The binder covers a patch of an outer membrane protein from Enterobacteriaceae that takes in a stretch of β-strand, one end of a helix and the loops around them. The surface mixes aliphatic side chains with exposed backbone, polar groups and a pair of glutamates.

The target sequence is: MKTVNTLAIAAVEVQSTPAGQHKVGTISASAGTNLGSLEDQLAQKADEMGATSYRITSVTGPNTLHGTAVIYK

The starting design, a 76-residue minibinder, is: SSEEEARKELKKYLKELKKYIKKAEKKNPDFADKKGVYEQVAKILESILKNGTGEQIMNNVEAAAKYVKRIKALIS

Predicted complex (target, then binder):
């Protein structure tokens, strides 16, 4: 976590609800066959929505990757 | 060589991922909610190894390593 709290912070991937944060929504993304691209798209969407963190809840494929995540603030 | 090394690395990470899914099931009662994601990632990586181009394999090695790191954190 960066020390500057007024700048946009890239949303961080987490494995469970982070302490001191709450669910603010869900997001989804699609990518080709690249898991890294799917991860980047989910992170970008979480960041655009102002989330501090996101937790991936589903991944499907393999022909076209689809993922969903819960976002937190 | 880059493609041959990537294929070996992806195979290694896939084996580790499957192993750690079994460990997490036994050690972490909260893993049930996450198991589906990790199992689907393992299936996707296996399909890329079987059916993917060398480029697709190379492009997914880093992601595979990330998922291994993530699941290891759930056990510790």
């Amino acid at each position: 976590m960066k020390t500057v709290n007024t700048l946009a912070i890239a949303a961080v991937e987490v494995q469970s609800t982070p302490a001191g944060q709450h669910k603010v929504g869900t997001i989804s993304a699609s990518a080709g066959t690249n898991l890294g691209s799917l991860e980047d798209q989910l992170a970008q969407k979480a960041d655009e929505m102002g989330a501090t963190s996101y937790r991936i809840t589903s991944v499907t494929g393999p022909n076209t990757l689809h993922g969903t995540a819960v976002i937190y603030k | 060589s880059s493609e041959e090394e990537a294929r070996k690395e992806l195979k290694k990470y896939l084996k580790e991922l499957k192993k750690y899914i079994k460990k997490a099931e036994k050690k972490n009662p909260d893993f049930a909610d996450k198991k589906g994601v990790y199992e689907q990632v393992a299936k996707i990586l296996e399909s890329i190894l079987k059916n993917g181009t060398g480029e697709q394999i190379m492009n997914n090695v880093e992601a595979a390593a990330k998922y291994v790191k993530r699941i290891k954190a759930l056990i510790s």

All structures and binding effects here are model predictions, so experiments might tell a different story.

The binder meets the target with its second and third helices. Helix 2 lies along the target strand from I56 to T60 and reaches the loop at P62, while helix 3 runs past target T33, L35 and E39 toward E13 and Q15. Each round alters the best design so far, which I call the template.

Round 1 pairs L45G in helix 2 with A63L in helix 3. Both original residues rest against target L35. Judged against the template, the pair confers greatly diminished predicted binding and is dropped. No reliable bound arrangement emerges. Glycine may weaken the helix, or leucine may crowd the interface, but I can't separate the two.

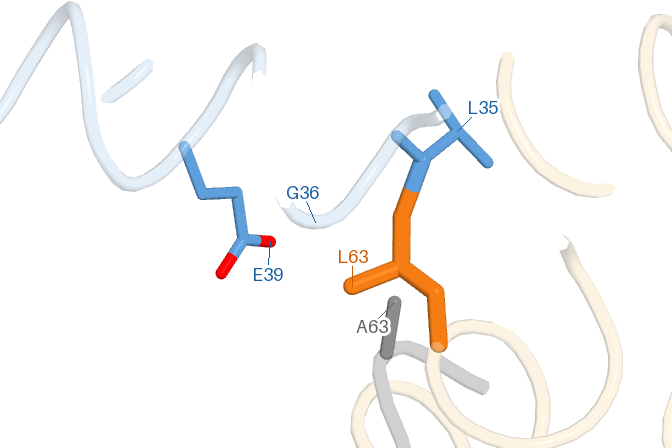
A63L beside target L35, G36 and E39, with the old side chain in gray, the new one in orange and target residues in blue. Only one of the repeated predictions is pictured each time, with dashes for its possible hydrogen bonds; some don't hold up in repeat predictions, and the text doesn't count them.

Round 2 combines I48S and N60Y. Binder I48, in helix 2, only grazes target T33, while N60, in helix 3, hydrogen-bonds to the backbone of target T33 and L35. Introduced into the template, they produce a large loss in computed binding, and neither is kept. The binder has no convincing placement. Losing the backbone bonds is a plausible cause, though the serine could contribute.

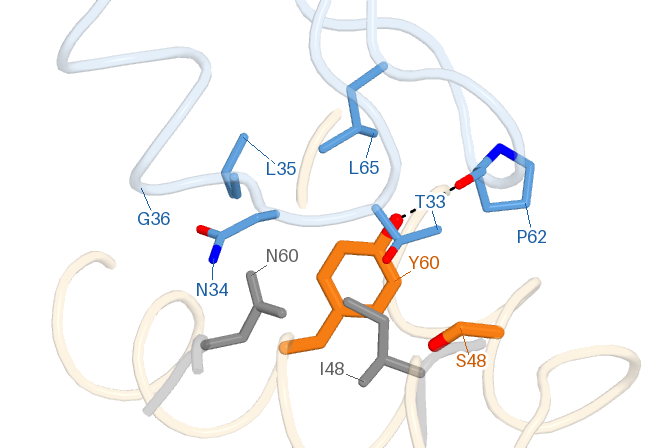
N60Y and I48S with target T33, N34, L35, G36, P62 and L65.

Round 3 tries S47T, where the helix 2 serine touches target P62. There is reason to expect binding that is neither stronger nor weaker, so serine stays. Threonine meets the same proline, and binder Q40 picks up contact with target V59, including a backbone hydrogen bond. The extra methyl seems merely tolerated.

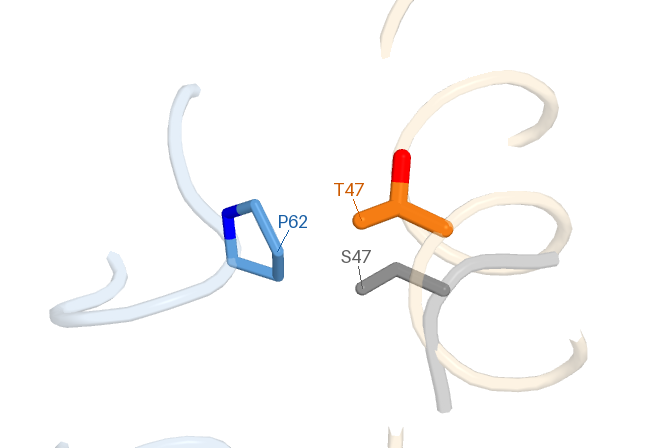
S47T next to target P62.

Round 4 makes N60F alone, replacing the amide that bonds to the target backbone at T33 and L35. I'd call this a heavy loser for predicted binding, and N60 remains. There is no trustworthy complex to inspect, but this time the damage belongs to one position. A phenyl ring cannot replace those hydrogen bonds and is probably too bulky as well.

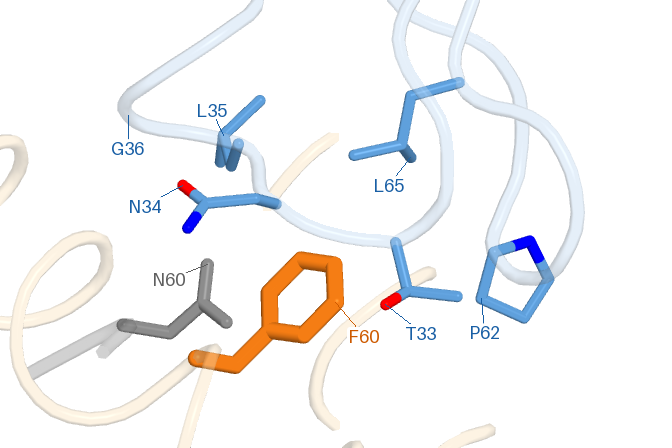
N60F among target T33, N34, L35, G36, P62 and L65.

Round 5 brings Q56E to helix 3, where the glutamine hydrogen-bonds to target T33. The substitution likely makes a tighter binder, as modelled, and joins the template. Glutamate lies against T33 without that hydrogen bond, so the contacts don't explain the gain.

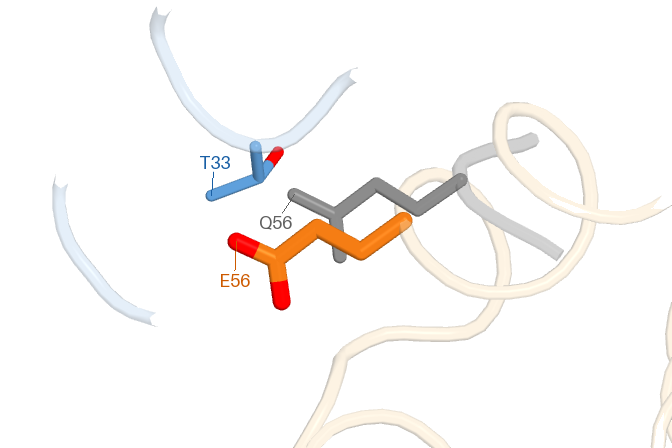
Q56E beside target T33.

Round 6 tests K34W in helix 2. In the current template the lysine leans on target Q15 and hydrogen-bonds to its backbone. After the substitution, the binder is predicted to hold on more loosely, so lysine is retained. Tryptophan keeps both interactions and adds target S16 and R55. Elsewhere, binder Q40 bonds to the target V59 backbone and binder K66 pairs with target E39, but binder I44 leaves target P62. Perhaps accommodating the ring unseats the other end of the helix.

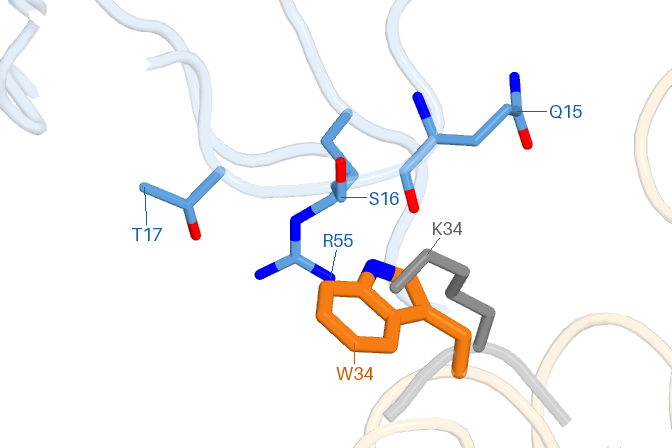
K34W with target Q15, S16, T17 and R55.

Round 7 is E56L, replacing the glutamate that lies against target T33. Relative to the template, it confers sharply diminished computed binding, and E56 stays. No dependable docking results. Since glutamine and glutamate both support a complex, I suspect this site needs a polar tip.

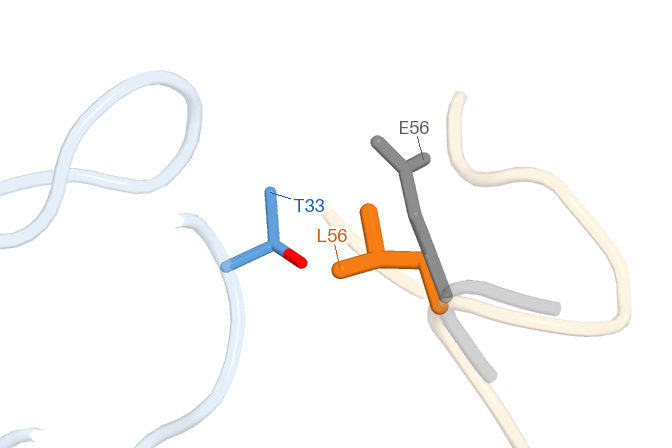
E56L beside target T33.

Round 8 makes Q40S in helix 2, where the glutamine only brushes target V59. It produces a predicted gain in binding and is carried forward. Serine hydrogen-bonds to the V59 backbone. Glutamine makes such a bond in rounds 3 and 6 with no net benefit, so serine's advantage may be that it has less flexible side chain to immobilize.

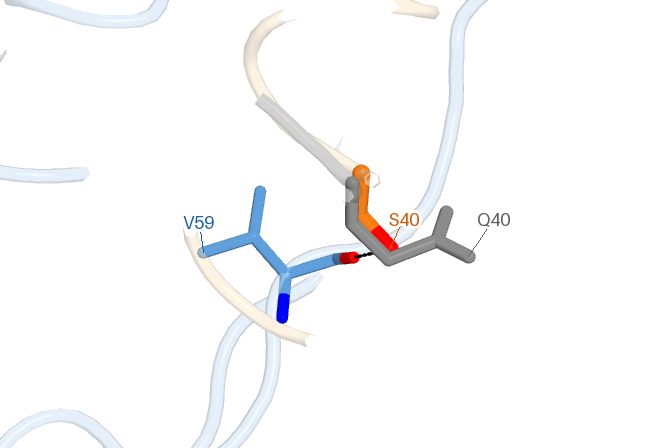
Q40S next to target V59.

Round 9 combines I48W and A63M. The isoleucine scarcely reaches target T33, and the alanine sits on target L35. There is reason to expect stronger binding from the pair, and both enter the template. Tryptophan spreads over target T33, L35, P62 and L65, while methionine covers L35, G36 and E39. On the binder side, L45 loses its contact with L35, E56 a hydrogen bond it had acquired to T33, and Y67 its packing against E39. Burying more nonpolar surface probably outweighs those losses, though this round cannot divide the credit.

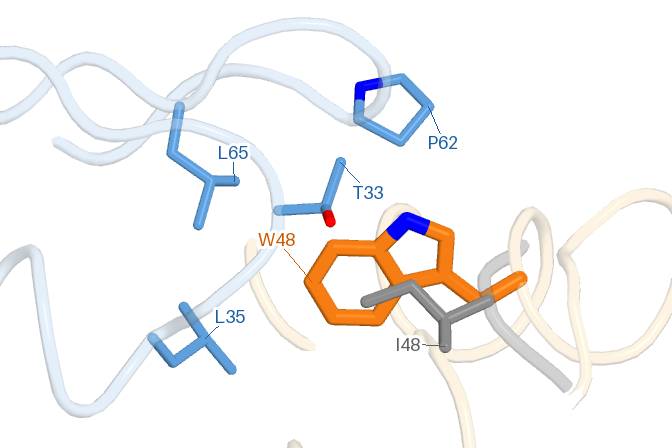
I48W with target T33, L35, P62 and L65.

Round 10 tries S2M in helix 1, where the serine has no lasting contact with the target. I'd call it neutral for predicted binding, and it is not adopted. Methionine finds no partner either, presumably because it is too far from the interface.

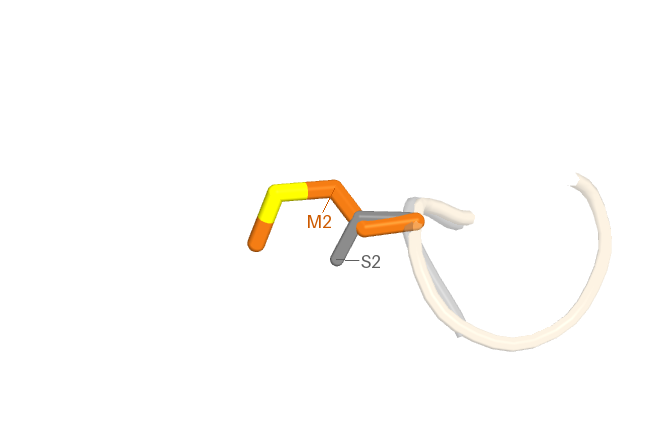
S2M, with no target residue near enough to be drawn.

Round 11 joins I44L with N60V. Binder I44, in helix 2, nestles against target T60, G61, P62 and L65, while N60 touches target L35 and makes its backbone bonds. The pair is expected to make a far looser binder and is discarded. No credible complex forms. Valine, like phenylalanine, lacks the amide, which may be explanation enough, so I can't judge the leucine separately.

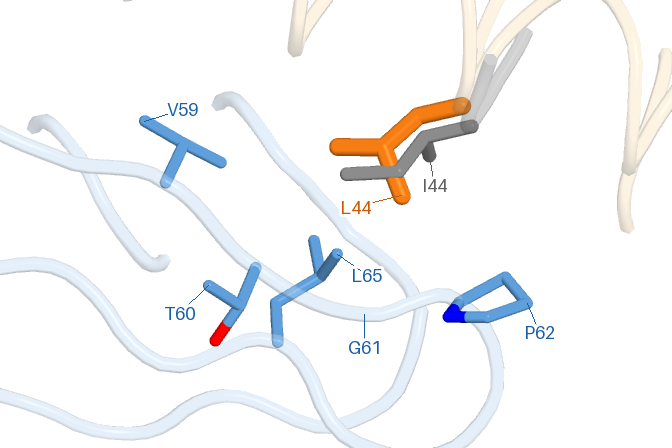
I44L with target V59, T60, G61, P62 and L65.

Round 12 makes Y67W in helix 3, where the tyrosine now only skims target I56 and V59. After this substitution, the modelled binder holds on more tightly, and it becomes the template. Tryptophan hydrogen-bonds to target E39 and presses against I56, so the indole seems suited to spanning a carboxylate and a nonpolar patch. Nearby contacts shift too: binder K34 moves from target Q15 to S16, binder V37 trades target I56 for S58, and binder R70 gains target Q15. Binder S40 loses its backbone bond.

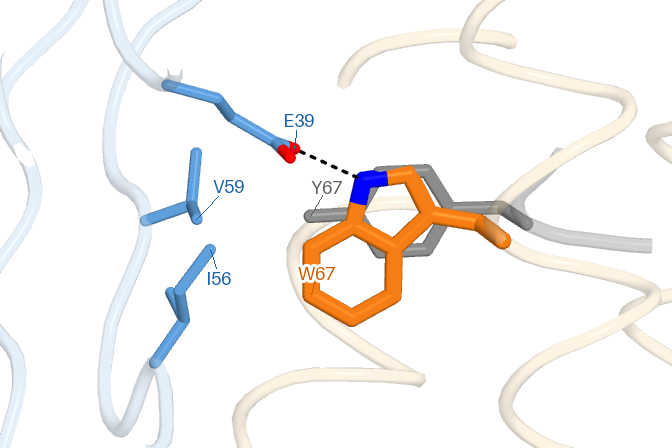
Y67W with target E39, I56 and V59.

Round 13 is the reversion M63A, shortening a side chain that lies across target L35 and E39. Judged against the template, it confers essentially no change in predicted binding, so methionine stays. Alanine still touches L35, and binder W67 gains target V59. Methionine looks dispensable in this background, which suggests that W48 supplies most of the benefit in round 9.

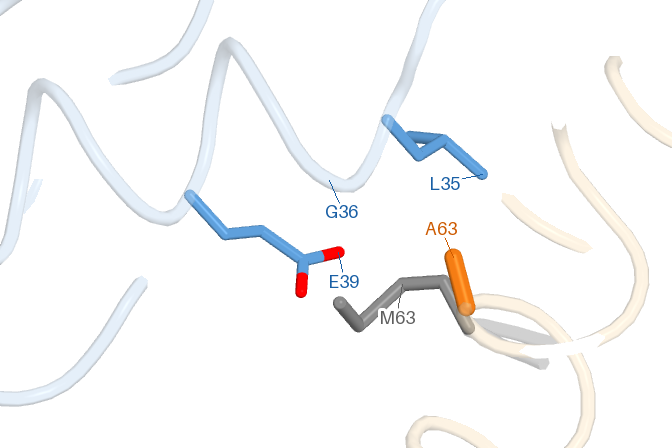
M63A beside target L35, G36 and E39.

Round 14 reverses a charge in helix 3 with R70E. The arginine forms salt bridges with target E13 and E39 and lies along E13 and Q15. The substitution produces a large loss in computed binding, and R70 is kept. Glutamate puts negative charge close to E13, probably turning attraction into repulsion, and binder W67 comes off target I56. Binder K66 takes up salt bridges to both target glutamates, evidently without making up the difference.

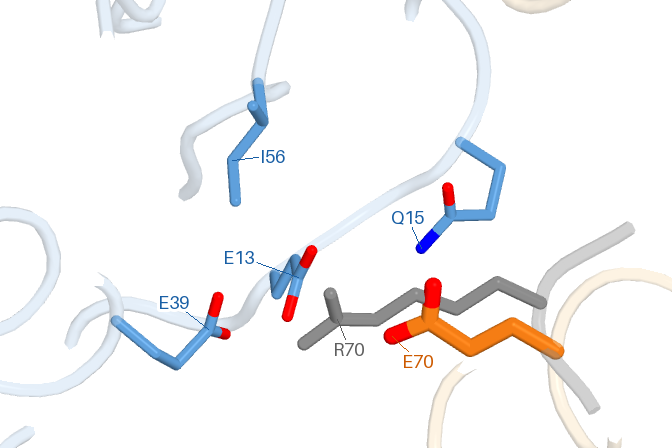
R70E with target E13, Q15, E39 and I56.

Round 15 couples Y38D with N59E. Binder Y38, in helix 2, hydrogen-bonds to target Q15, and N59, in helix 3, hardly meets target N34. There is reason to expect weaker binding, so the template stands. Glutamate bonds to target T33 and rests on N34, but aspartate finds no stable contact. Binder K34 moves over to bond with Q15, and binder W67 loses its bond to target E39. Aspartate may be too short to reach Q15, although either substitution could be responsible.

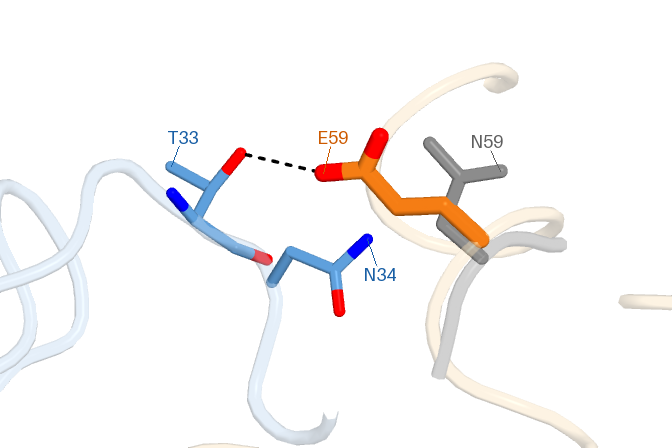
N59E beside target T33 and N34.

Round 16 makes N59D alone, at the asparagine on the fringe of target N34. On the predictions I'd call it neutral, and asparagine remains. Aspartate is just as marginal a contact, suggesting that a short side chain here contributes little, charged or not.

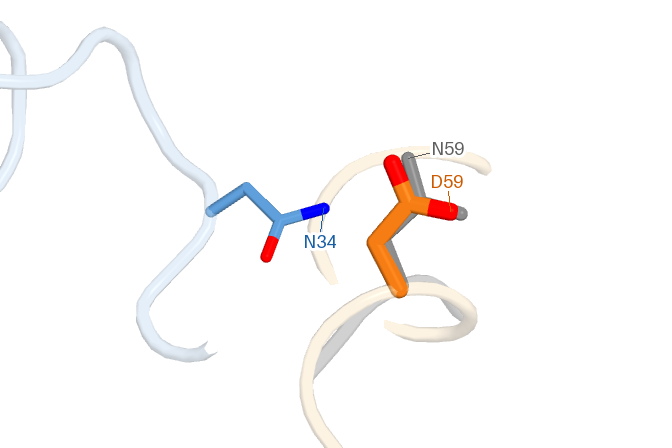
N59D next to target N34.

Round 17 tries Y38R, replacing the tyrosine that hydrogen-bonds to target Q15. The modelled binder is likely neither tighter nor looser, and tyrosine is retained. Arginine also bonds to Q15, which suggests that reach and a hydrogen-bonding tip matter more here than the ring.

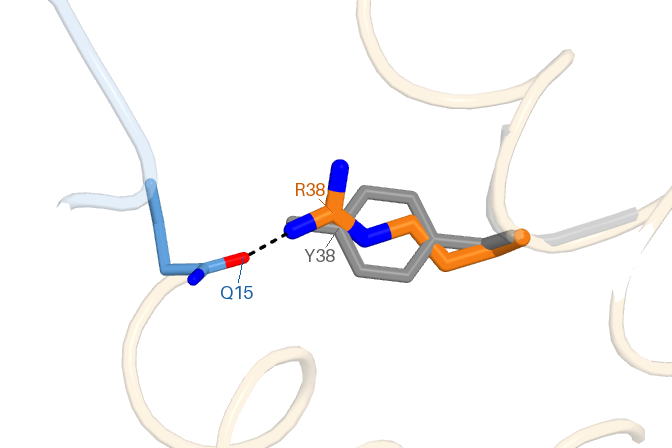
Y38R beside target Q15.

The best design overall is the one from round 12, carrying Q40S, I48W, Q56E, A63M and Y67W. It is predicted to bind far better than the starting design, with a confidently modelled interface.

Its sequence is: SSEEEARKELKKYLKELKKYIKKAEKKNPDFADKKGVYESVAKILESWLKNGTGEEIMNNVEMAAKWVKRIKALIS

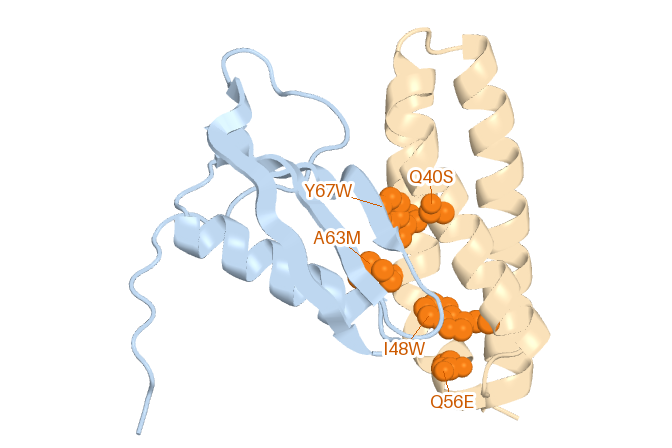
The whole final complex, with the target in pale blue, the binder in pale orange and side chains that differ from the start as orange spheres.

For this target, the predictions favor a nonpolar core flanked by well-placed polar groups. Binder V37, V41 and I44 follow the target strand around V59, S47 meets target P62, and a large aromatic at binder position 48 covers target L35, P62 and L65. On helix 3, they favor asparagine at 60 for the target backbone, tryptophan at 67 between target I56 and E39, and arginine at 70 for target E13 and E39.

Around that core, the predictions prefer glutamate at binder position 56, serine at 40 and a long hydrogen-bonding side chain at 38 to reach target Q15, while 63 accepts alanine or methionine. They argue against replacing N60 with an aromatic or nonpolar residue, and against negative charge at 70, leucine at 56, tryptophan at 34, and glycine at 45 combined with leucine at 63.